# Mutating an antibody Fv against a LuxR-type helix-turn-helix protein

The target is an HTH LuxR-type domain-containing protein from Pedobacter, or possibly one domain of it.

Target sequence: MMNEPKIKSALYTKMPAELRRVKIFSSRELEILRLLAEGLDSKQIGEVLYLSTLTVRKHRQNMQIRHRCSNTAALISFAFRSGFLT

Starting heavy chain (HC) and light chain (LC) variable domains: VH: QVHLQQSGAELMKPGASVKISCKATGYSFTSDYMEWVKQRPGHGLEWLGEILAKAGYTHYNEKFKGKATFTTDTSSNTAYMQLSSLTSEDSAVYYCSRLVFYEDLWYWGQGTSVTVSS VL: DIVMTQATPSIPVTPGESVSISCRSNKSSLEDDGDHHLYWFLQRPGQSPRLLIFRASQRTSGVPDRFSGSGSGTAFTLRISRVEAADVGIYFCLQLSVNQNTFGAGTKLELK

A model of the two together, with the target as the first chain:
Amino acid sequence: MMNEPKIKSALYTKMPAELRRVKIFSSRELEILRLLAEGLDSKQIGEVLYLSTLTVRKHRQNMQIRHRCSNTAALISFAFRSGFLT
Amino acid sequence: QVHLQQSGAELMKPGASVKISCKATGYSFTSDYMEWVKQRPGHGLEWLGEILAKAGYTHYNEKFKGKATFTTDTSSNTAYMQLSSLTSEDSAVYYCSRLVFYEDLWYWGQGTSVTVSS
Amino acid sequence: DIVMTQATPSIPVTPGESVSISCRSNKSSLEDDGDHHLYWFLQRPGQSPRLLIFRASQRTSGVPDRFSGSGSGTAFTLRISRVEAADVGIYFCLQLSVNQNTFGAGTKLELK
């Protein structure tokens, strides 16, 4: 059910249950957003997360559609303004 | 259990304003979008827009900007849509709806009929 | 603006028949490899819409396998095999995009 890593035990349980089940961004999407904010492209993100470049692009497109963001800068800005990135 | 309960039918005069409520239960209201949809009798559906309660972030269909206004009351888990300057074209059933985007689930309110007498 | 066209406003059917309902957009909402955010709903008289198909081809839980969705890009089809009396109602397609959610005008499935 959750997309979190295998080491999710004690550290992950500090995240409120509501945030873990919030459907605005999945756990995988938050990982991608953080790496986008660091300046990585889809290929580089795929290398870090063990995902294909295609899979990363699919996640990025889905986030842009869901949040009405026409580009990556708008998506990152939205994530910070909404409090999902800090 | 996710449930969206809308306010009752409204009979309105042209030029008035009406405010429709949608009370949400069974999920985290403040961390998800609420969608608003218009359906005229015997016609298709039109998306009016959406609101994210946590941030007050809204997106309006350009066609309905200035006609519809979305607000929320997070203390009561209730979304509102106000329609201003009513005309006969505003006579419709209005739905609130929640798309659980990553689970591909759609929840709909029961609809609120608005009738604008000419 | 995205326009979703359901060219056939009404299809009369006899139970046991198979029918296809088409939905076409003037613009694809997807880049080459993205998900198709294309949905099919059934609305019965006096009821709220019910989701049948998501992402163009995936059945929602509880929807019989005689309902199937297909298509990509700008052209999509909902197929209903072995139509039952309970299948009558209005079928809408919906496409999500960055700027808006766009519904088709609907196709009414009705008994002959």
């Amino acid at each position: 059910m959750m997309n979190e890593p295998k080491i999710k035990s004690a550290l992950y349980t500090k995240m409120p249950a509501e945030l873990r089940r919030v459907k605005i961004f999945s756990s995988r999407e938050l990982e991608i957003l953080r790496l986008l904010a660091e300046g990585l492209d889809s290929k580089q993100i795929g290398e870090v997360l063990y995902l294909s470049t295609l899979t990363v692009r699919k996640h990025r497109q889905n986030m842009q559609i869901r949040h009405r963001c026409s580009n990556t800068a708008a998506l990152i800005s939205f994530a910070f303004r909404s409090g999902f990135l800090t | 259990q996710v449930h969206l309960q809308q306010s009752g039918a409204e009979l309105m005069k042209p030029g008035a304003s009406v405010k429709i409520s949608c009370k949400a239960t069974g999920y985290s209201f403040t961390s998800d979008y609420m969608e608003w949809v218009k359906q005229r009798p015997g016609h298709g559906l039109e998306w009016l827009g959406e609101i994210l309660a946590k941030a007050g972030y809204t997106h309006y269909n350009e066609k309905f900007k200035g006609k519809a206004t979305f607000t929320t009351d997070t203390s009561s888990n209730t979304a509102y849509m106000q329609l201003s300057s009513l005309t006969s074209e505003d006579s419709a059933v209005y739905y609130c709806s929640r798309l659980v985007f990553y689970e591909d689930l759609w929840y709909w309110g029961q609809g609120t009929s608005v009738t604008v007498s000419s | 603006d995205i326009v979703m066209t359901q060219a056939t406003p009404s299809i009369p059917v006899t139970p046991g028949e198979s029918v296809s309902i088409s939905c076409r957009s003037n613009k694809s909402s997807l880049e080459d490899d993205g998900d198709h955010h294309l949905y099919w709903f059934l609305q019965r008289p006096g009821q709220s819409p019910r989701l049948l198909i998501f992402r163009a081809s995936q059945r929602t839980s509880g929807v019989p396998d005689r309902f199937s969705g297909s298509g990509s890009g700008t052209a999509f089809t909902l197929r209903i095999s072995r139509v039952e009396a309970a299948d009558v109602g209005i079928y809408f397609c919906l496409q999500l995009s960055v700027n808006q959610n766009t519904f088709g005008a609907g196709t009414k499935l009705e008994l002959k």

The site on the target includes the positively charged Lys58, Arg66 and Arg68, alongside the hydrophobic Ile24, Ile65 and Phe78. Numbering is sequential along each chain and follows no antibody scheme.

Nothing here has been assayed: all structures and effects on binding are model predictions. Each candidate is made from, and compared with, the best design so far, called the baseline.

## 1. LC position 98

The LC valine 98 to threonine variant is predicted to bind the target better. Threonine keeps valine's contacts with target Ile65, Cys69 and Ser70, and trades Arg68 for Gln64. Its hydroxyl may suit this partly polar patch, though the pose also shifts and adds HC contacts. This becomes the baseline.

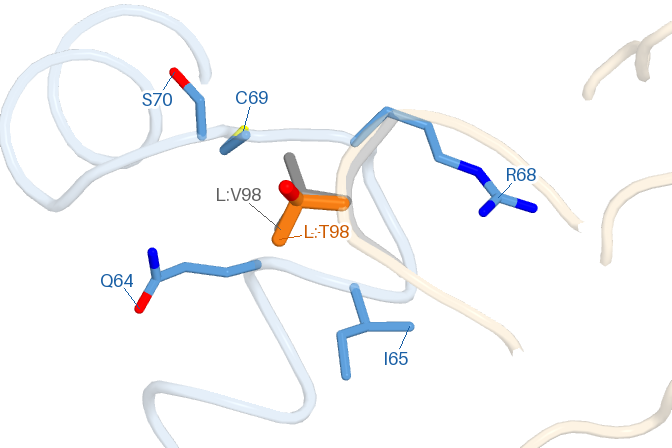
LC valine 98 (gray) to threonine (orange), with target Gln64, Ile65, Arg68, Cys69 and Ser70 in blue. Each close-up shows one of several predicted models, with close polar atoms joined by dashes; the text follows the consensus of the predictions, so the two can differ.

## 2. HC 57, LC 34 and 96

Mutating HC tyrosine 57 to arginine, LC glycine 34 to leucine and LC leucine 96 to arginine leaves a stronger predicted binder. In a shifted pose, HC Arg57 retains contact with target Phe78 and hydrogen-bonds to the His67 backbone. LC Leu34 lies against target Leu54, Arg57, Lys58 and Gln61, a surface glycine hardly reaches. These gains may outweigh placing HC Arg57 near target Arg81 and LC Arg96 near target Arg68. All three carry forward.

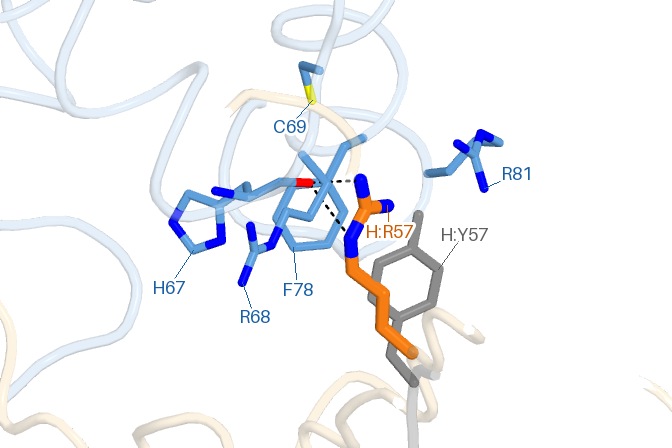
HC tyrosine 57 to arginine, with target His67, Phe78 and Arg81.

## 3. LC position 29

Put simply, LC serine 29 to phenylalanine is expected to leave the antibody sticking much as before. Neither residue touches the target consistently, so the ring apparently has little to offer. The baseline stays.

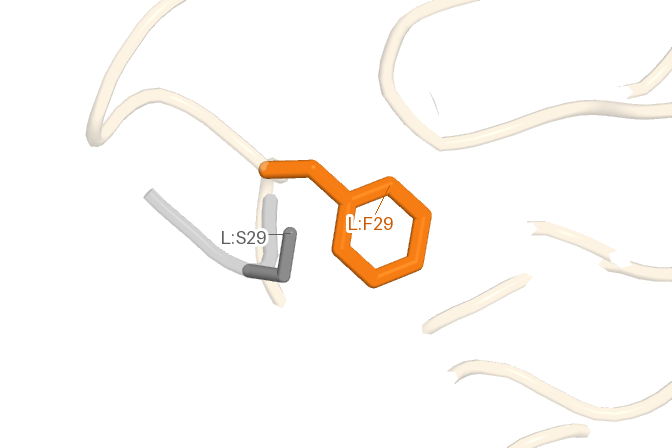
LC serine 29 to phenylalanine, with no target residue close enough to draw.

## 4. HC 27 and 101, LC 97

Carrying HC tyrosine 27 to isoleucine, HC phenylalanine 101 to lysine and LC serine 97 to lysine, the antibody is predicted to attach about as firmly. HC Lys101 gains a salt bridge to target Glu29 as HC Tyr102 loses that partner, perhaps an even trade. HC position 27 remains peripheral, and LC position 97 still bonds to target Arg68 through its backbone. None is kept.

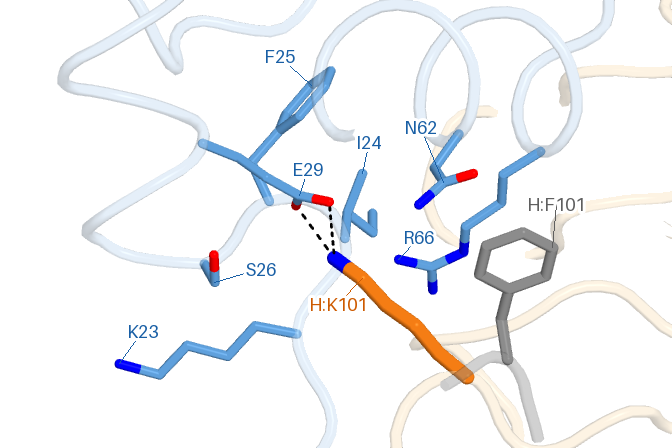
HC phenylalanine 101 to lysine, with target Glu29, Asn62 and Arg66.

## 5. HC position 102

Following HC tyrosine 102 to proline, the target is expected to be bound about as well as by the baseline, which stays. The hydrogen bond to target Glu29 disappears, but the pose moves and HC Phe101 and HC Asp104 engage target Arg20, possibly compensating.

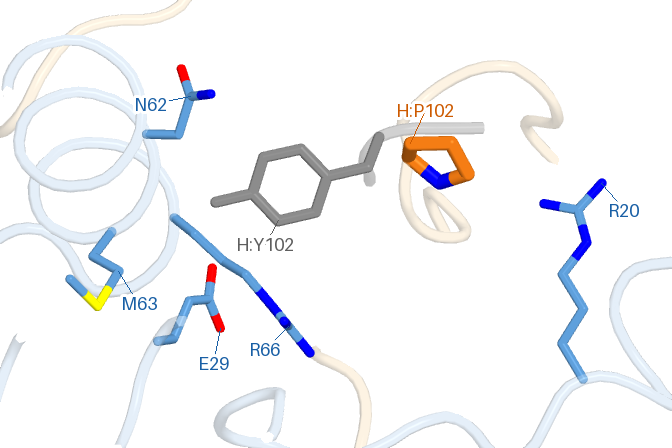
HC tyrosine 102 to proline, with target Arg20, Glu29 and Asn62.

## 6. HC 26, LC 97 and 99

With HC glycine 26 to threonine, LC serine 97 to arginine and LC asparagine 99 to aspartate, estimated affinity is close to the baseline's. LC position 97 again keeps its backbone bond to target Arg68, and the other two positions at most graze the target. None carries forward.

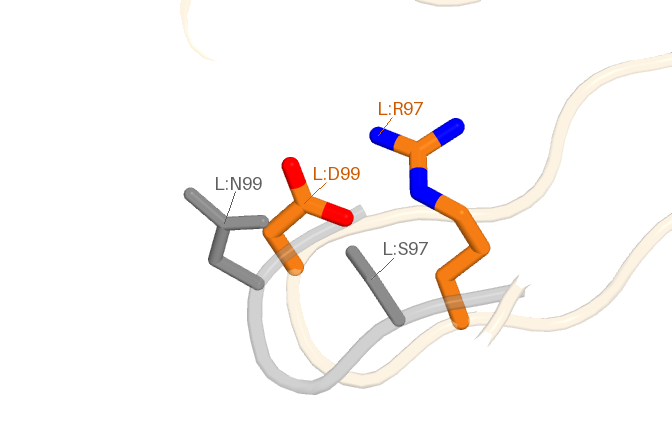
LC serine 97 to arginine and asparagine 99 to aspartate, with no target residue drawn.

## 7. LC position 29

The LC serine 29 to asparagine variant is predicted to bind about as well. Like serine, asparagine finds no lasting partner, and neighboring LC Leu30 loses contact with target Gln61 and Ile65 at no evident cost. The baseline stands.

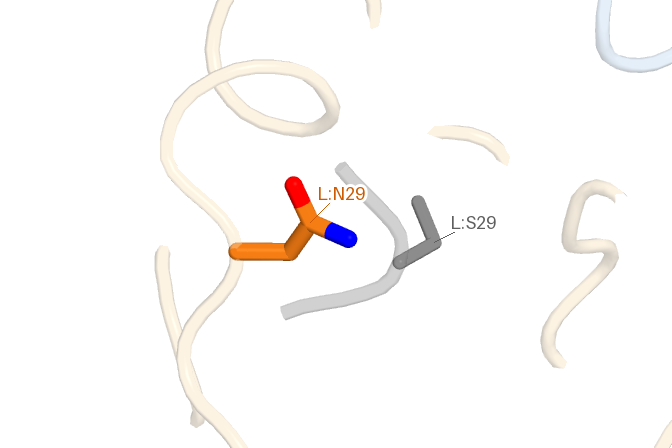
LC serine 29 to asparagine, with no target residue near enough to show.

## 8. HC 55, LC 37 and 101

Mutating HC alanine 55 to leucine, LC histidine 37 to phenylalanine and LC asparagine 101 to aspartate gives a stronger binder in the model. HC Leu55 reaches target Ile24 as well as Phe78, plausibly burying more hydrophobic surface. LC Phe37 stays against target Ile65 but gives up a hydrogen bond to Asn62, which LC Arg55 now supplies. LC Asp101 turns a hydrogen bond with target Arg68 into a salt bridge. All three enter the baseline, their separate contributions unresolved.

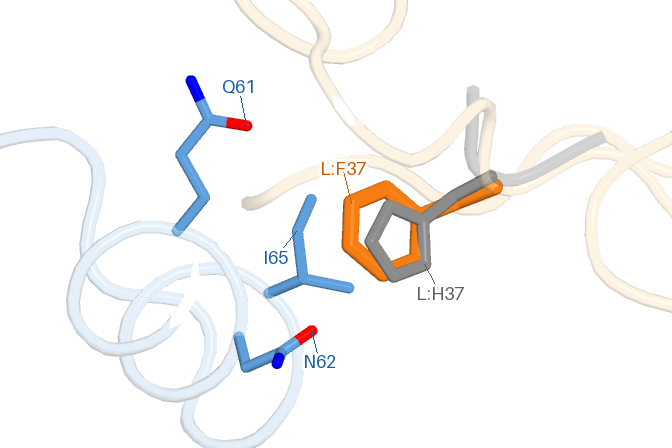
LC histidine 37 to phenylalanine, with target Gln61, Asn62 and Ile65.

## 9. HC 31 and 102, LC 96

HC serine 31 to aspartate, HC tyrosine 102 to threonine and LC arginine 96 to lysine are expected to leave the antibody sticking about as tightly. HC Asp31 preserves the backbone bond to target Arg66, and LC Lys96 still touches target Ile65. HC Thr102 loses the tyrosine's contacts, suggesting they are dispensable. The baseline stays.

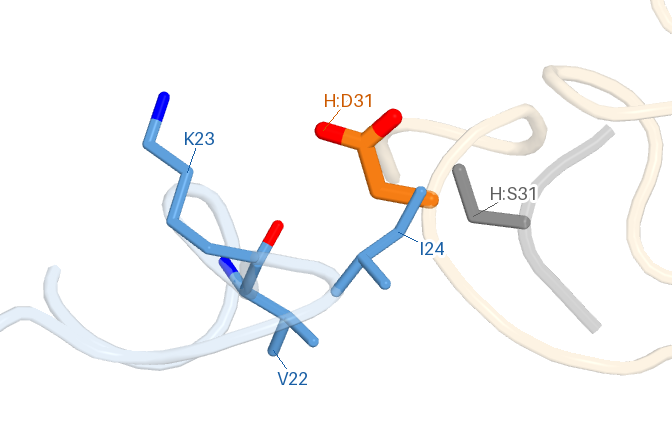
HC serine 31 to aspartate, with target Val22, Lys23 and Ile24.

## 10. LC position 101

Carrying LC aspartate 101 to serine, the antibody is modelled as attaching with similar firmness. A hydrogen bond replaces the salt bridge to target Arg68, so a neutral polar group seems sufficient. The baseline keeps aspartate.

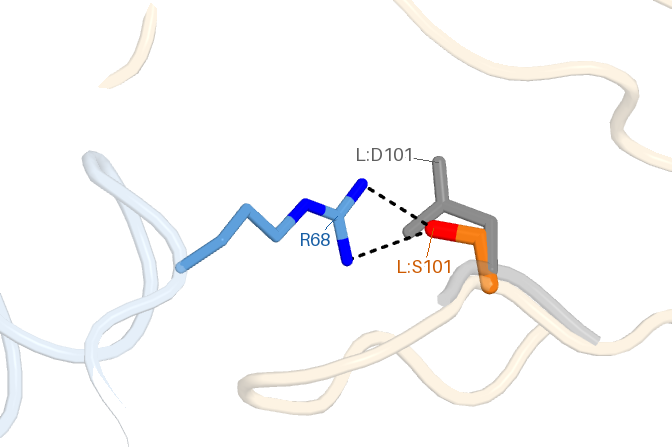
LC aspartate 101 to serine, with target Arg68.

## 11. HC 52, LC 37 and 96

Following HC leucine 52 to isoleucine, LC phenylalanine 37 to leucine and LC arginine 96 to tyrosine, the target is predicted to be bound far worse than by the baseline. Each position keeps its packing partners, so its own contacts do not explain the drop. Indirect losses may contribute: HC Phe101 and LC Leu30 leave target Ile65, and HC Lys54 leaves target Ile24. The candidate is discarded.

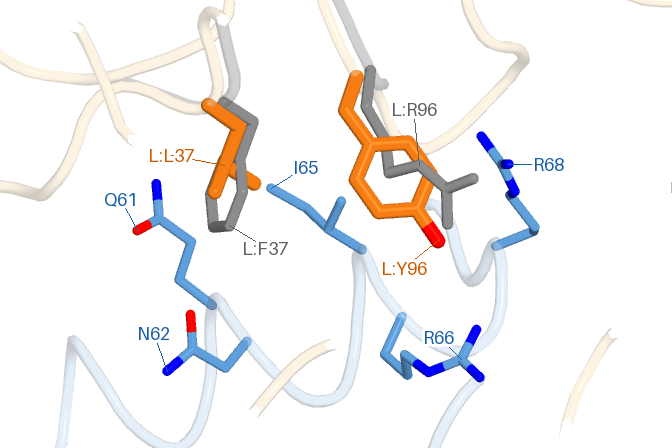
LC arginine 96 to tyrosine and phenylalanine 37 to leucine, with target Asn62, Ile65 and Arg68.

## 12. HC 50 and 102, LC 55

With HC glutamate 50 to tyrosine, HC tyrosine 102 to methionine and LC arginine 55 to valine, estimated affinity is far below the baseline's. The pose shifts, and target Arg68 loses its salt bridge to HC position 50 and its contacts with HC Trp47 and HC His59. Hydrogen bonds to target Glu29 and Asn62 also vanish. Since HC position 102 tolerates other replacements, disruption around Arg68 is a likely, though unisolated, cause. None is kept.

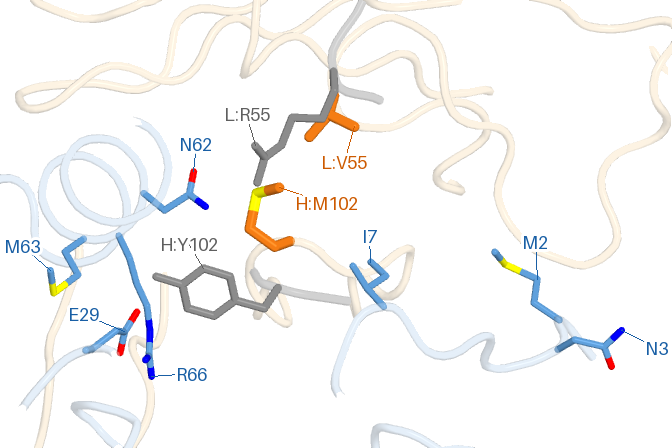
HC tyrosine 102 to methionine and LC arginine 55 to valine, with target Glu29, Asn62 and Arg66.

## 13. HC 31 and 102, LC 60

The variant with HC serine 31 to aspartate, HC tyrosine 102 to glutamate and LC threonine 60 to alanine is predicted to bind about as well. HC Asp31 keeps the backbone bond to target Arg66, and LC position 60 lies outside the interface. HC Glu102 is tolerated despite the like charge of nearby target Glu29. The baseline stands.

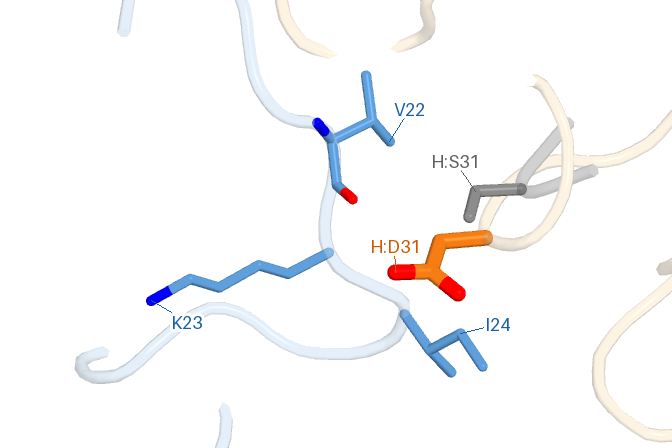
HC serine 31 to aspartate, beside target Val22, Lys23 and Ile24.

## 14. HC 33, LC 32 and 98

Mutating HC tyrosine 33 to arginine, LC aspartate 32 to serine and LC threonine 98 to tyrosine leaves a weaker predicted binder. HC Arg33 loses the ring's packing against target Arg66 and His67, LC Ser32 drops a salt bridge to target Arg57, and LC Tyr98 retains only target Cys69 and Ser70. As the pose moves, HC Asp32 and HC Glu35 lose their salt bridges too. Extra positive charge may suit this basic site poorly. The baseline stays.

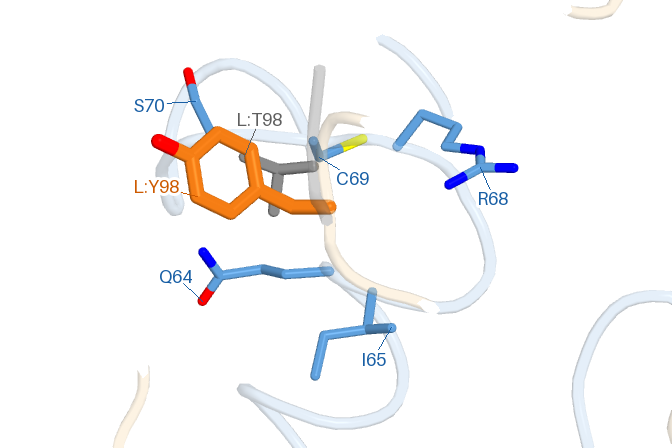
LC threonine 98 to tyrosine, with target Gln64, Ile65, Arg68, Cys69 and Ser70.

## 15. LC 34, 37 and 99

LC leucine 34 to isoleucine, LC phenylalanine 37 to arginine and LC asparagine 99 to aspartate are expected to leave the antibody sticking much as before. LC Ile34 covers most of leucine's patch, and LC Asp99 remains marginal. LC Arg37 still touches target Ile65 and takes over the bond to target Asn62 from LC Arg55. None carries forward.

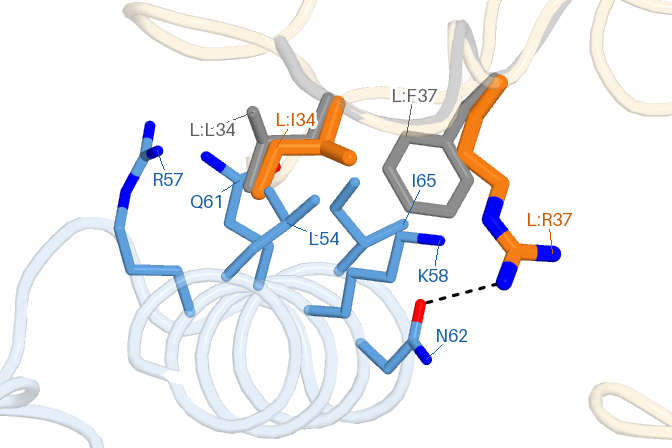
LC leucine 34 to isoleucine and phenylalanine 37 to arginine, with target Leu54, Lys58, Asn62 and Ile65.

## 16. LC position 101

Carrying LC aspartate 101 to asparagine, the antibody is predicted to attach about as firmly. This reversion restores a hydrogen bond to target Arg68 in place of the salt bridge, suggesting that candidate 8 owes more to one or both of its other mutations. The baseline is unchanged.

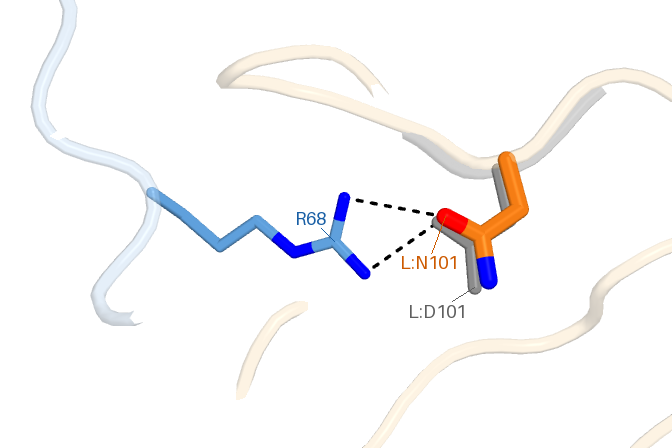
LC aspartate 101 to asparagine, with target Arg68.

## 17. LC 32, 37 and 55

Following LC aspartate 32 to glycine, LC phenylalanine 37 to tyrosine and LC arginine 55 to isoleucine, the target is expected to be bound about as well. LC Tyr37 keeps contact with target Ile65 and replaces the Asn62 hydrogen bond lost with LC Arg55. The salt bridge to target Arg57 goes, so its loss alone probably does not explain candidate 14. The baseline stays.

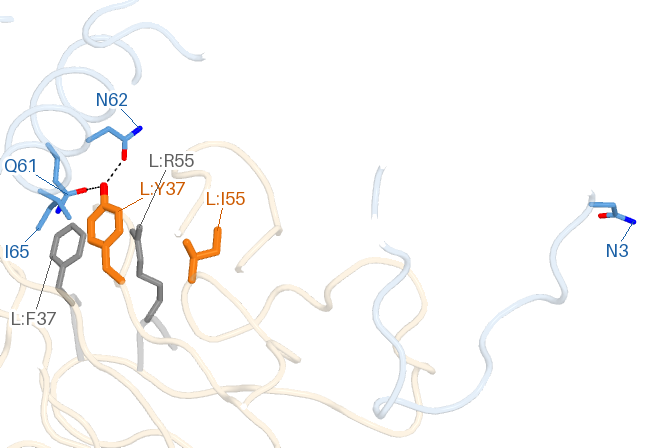
LC phenylalanine 37 to tyrosine and arginine 55 to isoleucine, with target Gln61, Asn62 and Ile65.

## 18. HC 31 and 55, LC 55

With HC serine 31 to proline, HC leucine 55 to valine and LC arginine 55 to glutamine, estimated affinity is lower than the baseline's. In a shifted pose, target Arg66 loses its contacts with HC positions 31, 32 and 33, perhaps because proline constrains that loop. The shorter HC Val55 touches target Ser82 instead of Ile24 and Phe78, and LC Gln55 makes no bond to target Asn62. None is kept.

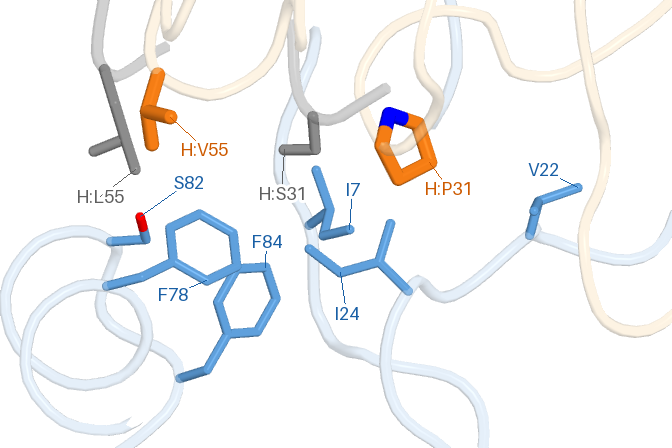
HC serine 31 to proline and leucine 55 to valine, with target Val22, Ile24, Phe78 and Ser82.

## The resulting design

Candidate 8, which includes the mutations of candidates 1 and 2, is the best overall. It is predicted to bind far better than the starting antibody, with a confidently modelled interface.

Final sequences: VH: QVHLQQSGAELMKPGASVKISCKATGYSFTSDYMEWVKQRPGHGLEWLGEILAKLGRTHYNEKFKGKATFTTDTSSNTAYMQLSSLTSEDSAVYYCSRLVFYEDLWYWGQGTSVTVSS VL: DIVMTQATPSIPVTPGESVSISCRSNKSSLEDDLDHFLYWFLQRPGQSPRLLIFRASQRTSGVPDRFSGSGSGTAFTLRISRVEAADVGIYFCLQRSTNQDTFGAGTKLELK

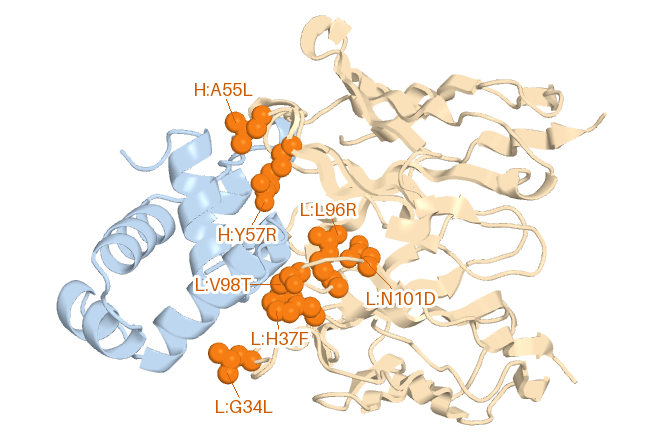
The final complex, with the target pale blue, the antibody pale orange and side chains that differ from the start as orange spheres.

## What this target wants

The predictions favor acidic and aromatic partners for two target arginines: HC Asp32 and HC Tyr33 for Arg66, and HC Glu50, HC Trp47 and HC His59 for Arg68. At LC position 101, a small hydrogen-bonding side chain suffices.

Around this center, they favor threonine at LC position 98, the only gain isolated to one mutation. Grouped mutations support leucine or isoleucine at LC 34 along the target helix, leucine at HC 55 across target Ile24 and Phe78, and arginine at HC 57. Beside target Ile65, the model accepts phenylalanine, tyrosine or arginine at LC 37, and arginine or lysine at LC 96. LC 29, LC 97 and HC 102 tolerate varied side chains without gain.

The predictions argue against tyrosine at HC 50, arginine at HC 33 and proline at HC 31, although each was tried only alongside other mutations. They also disfavor combining HC Ile52, LC Leu37 and LC Tyr96. Above all, they favor avoiding changes that strip several contacts at once from target Arg66 or Arg68.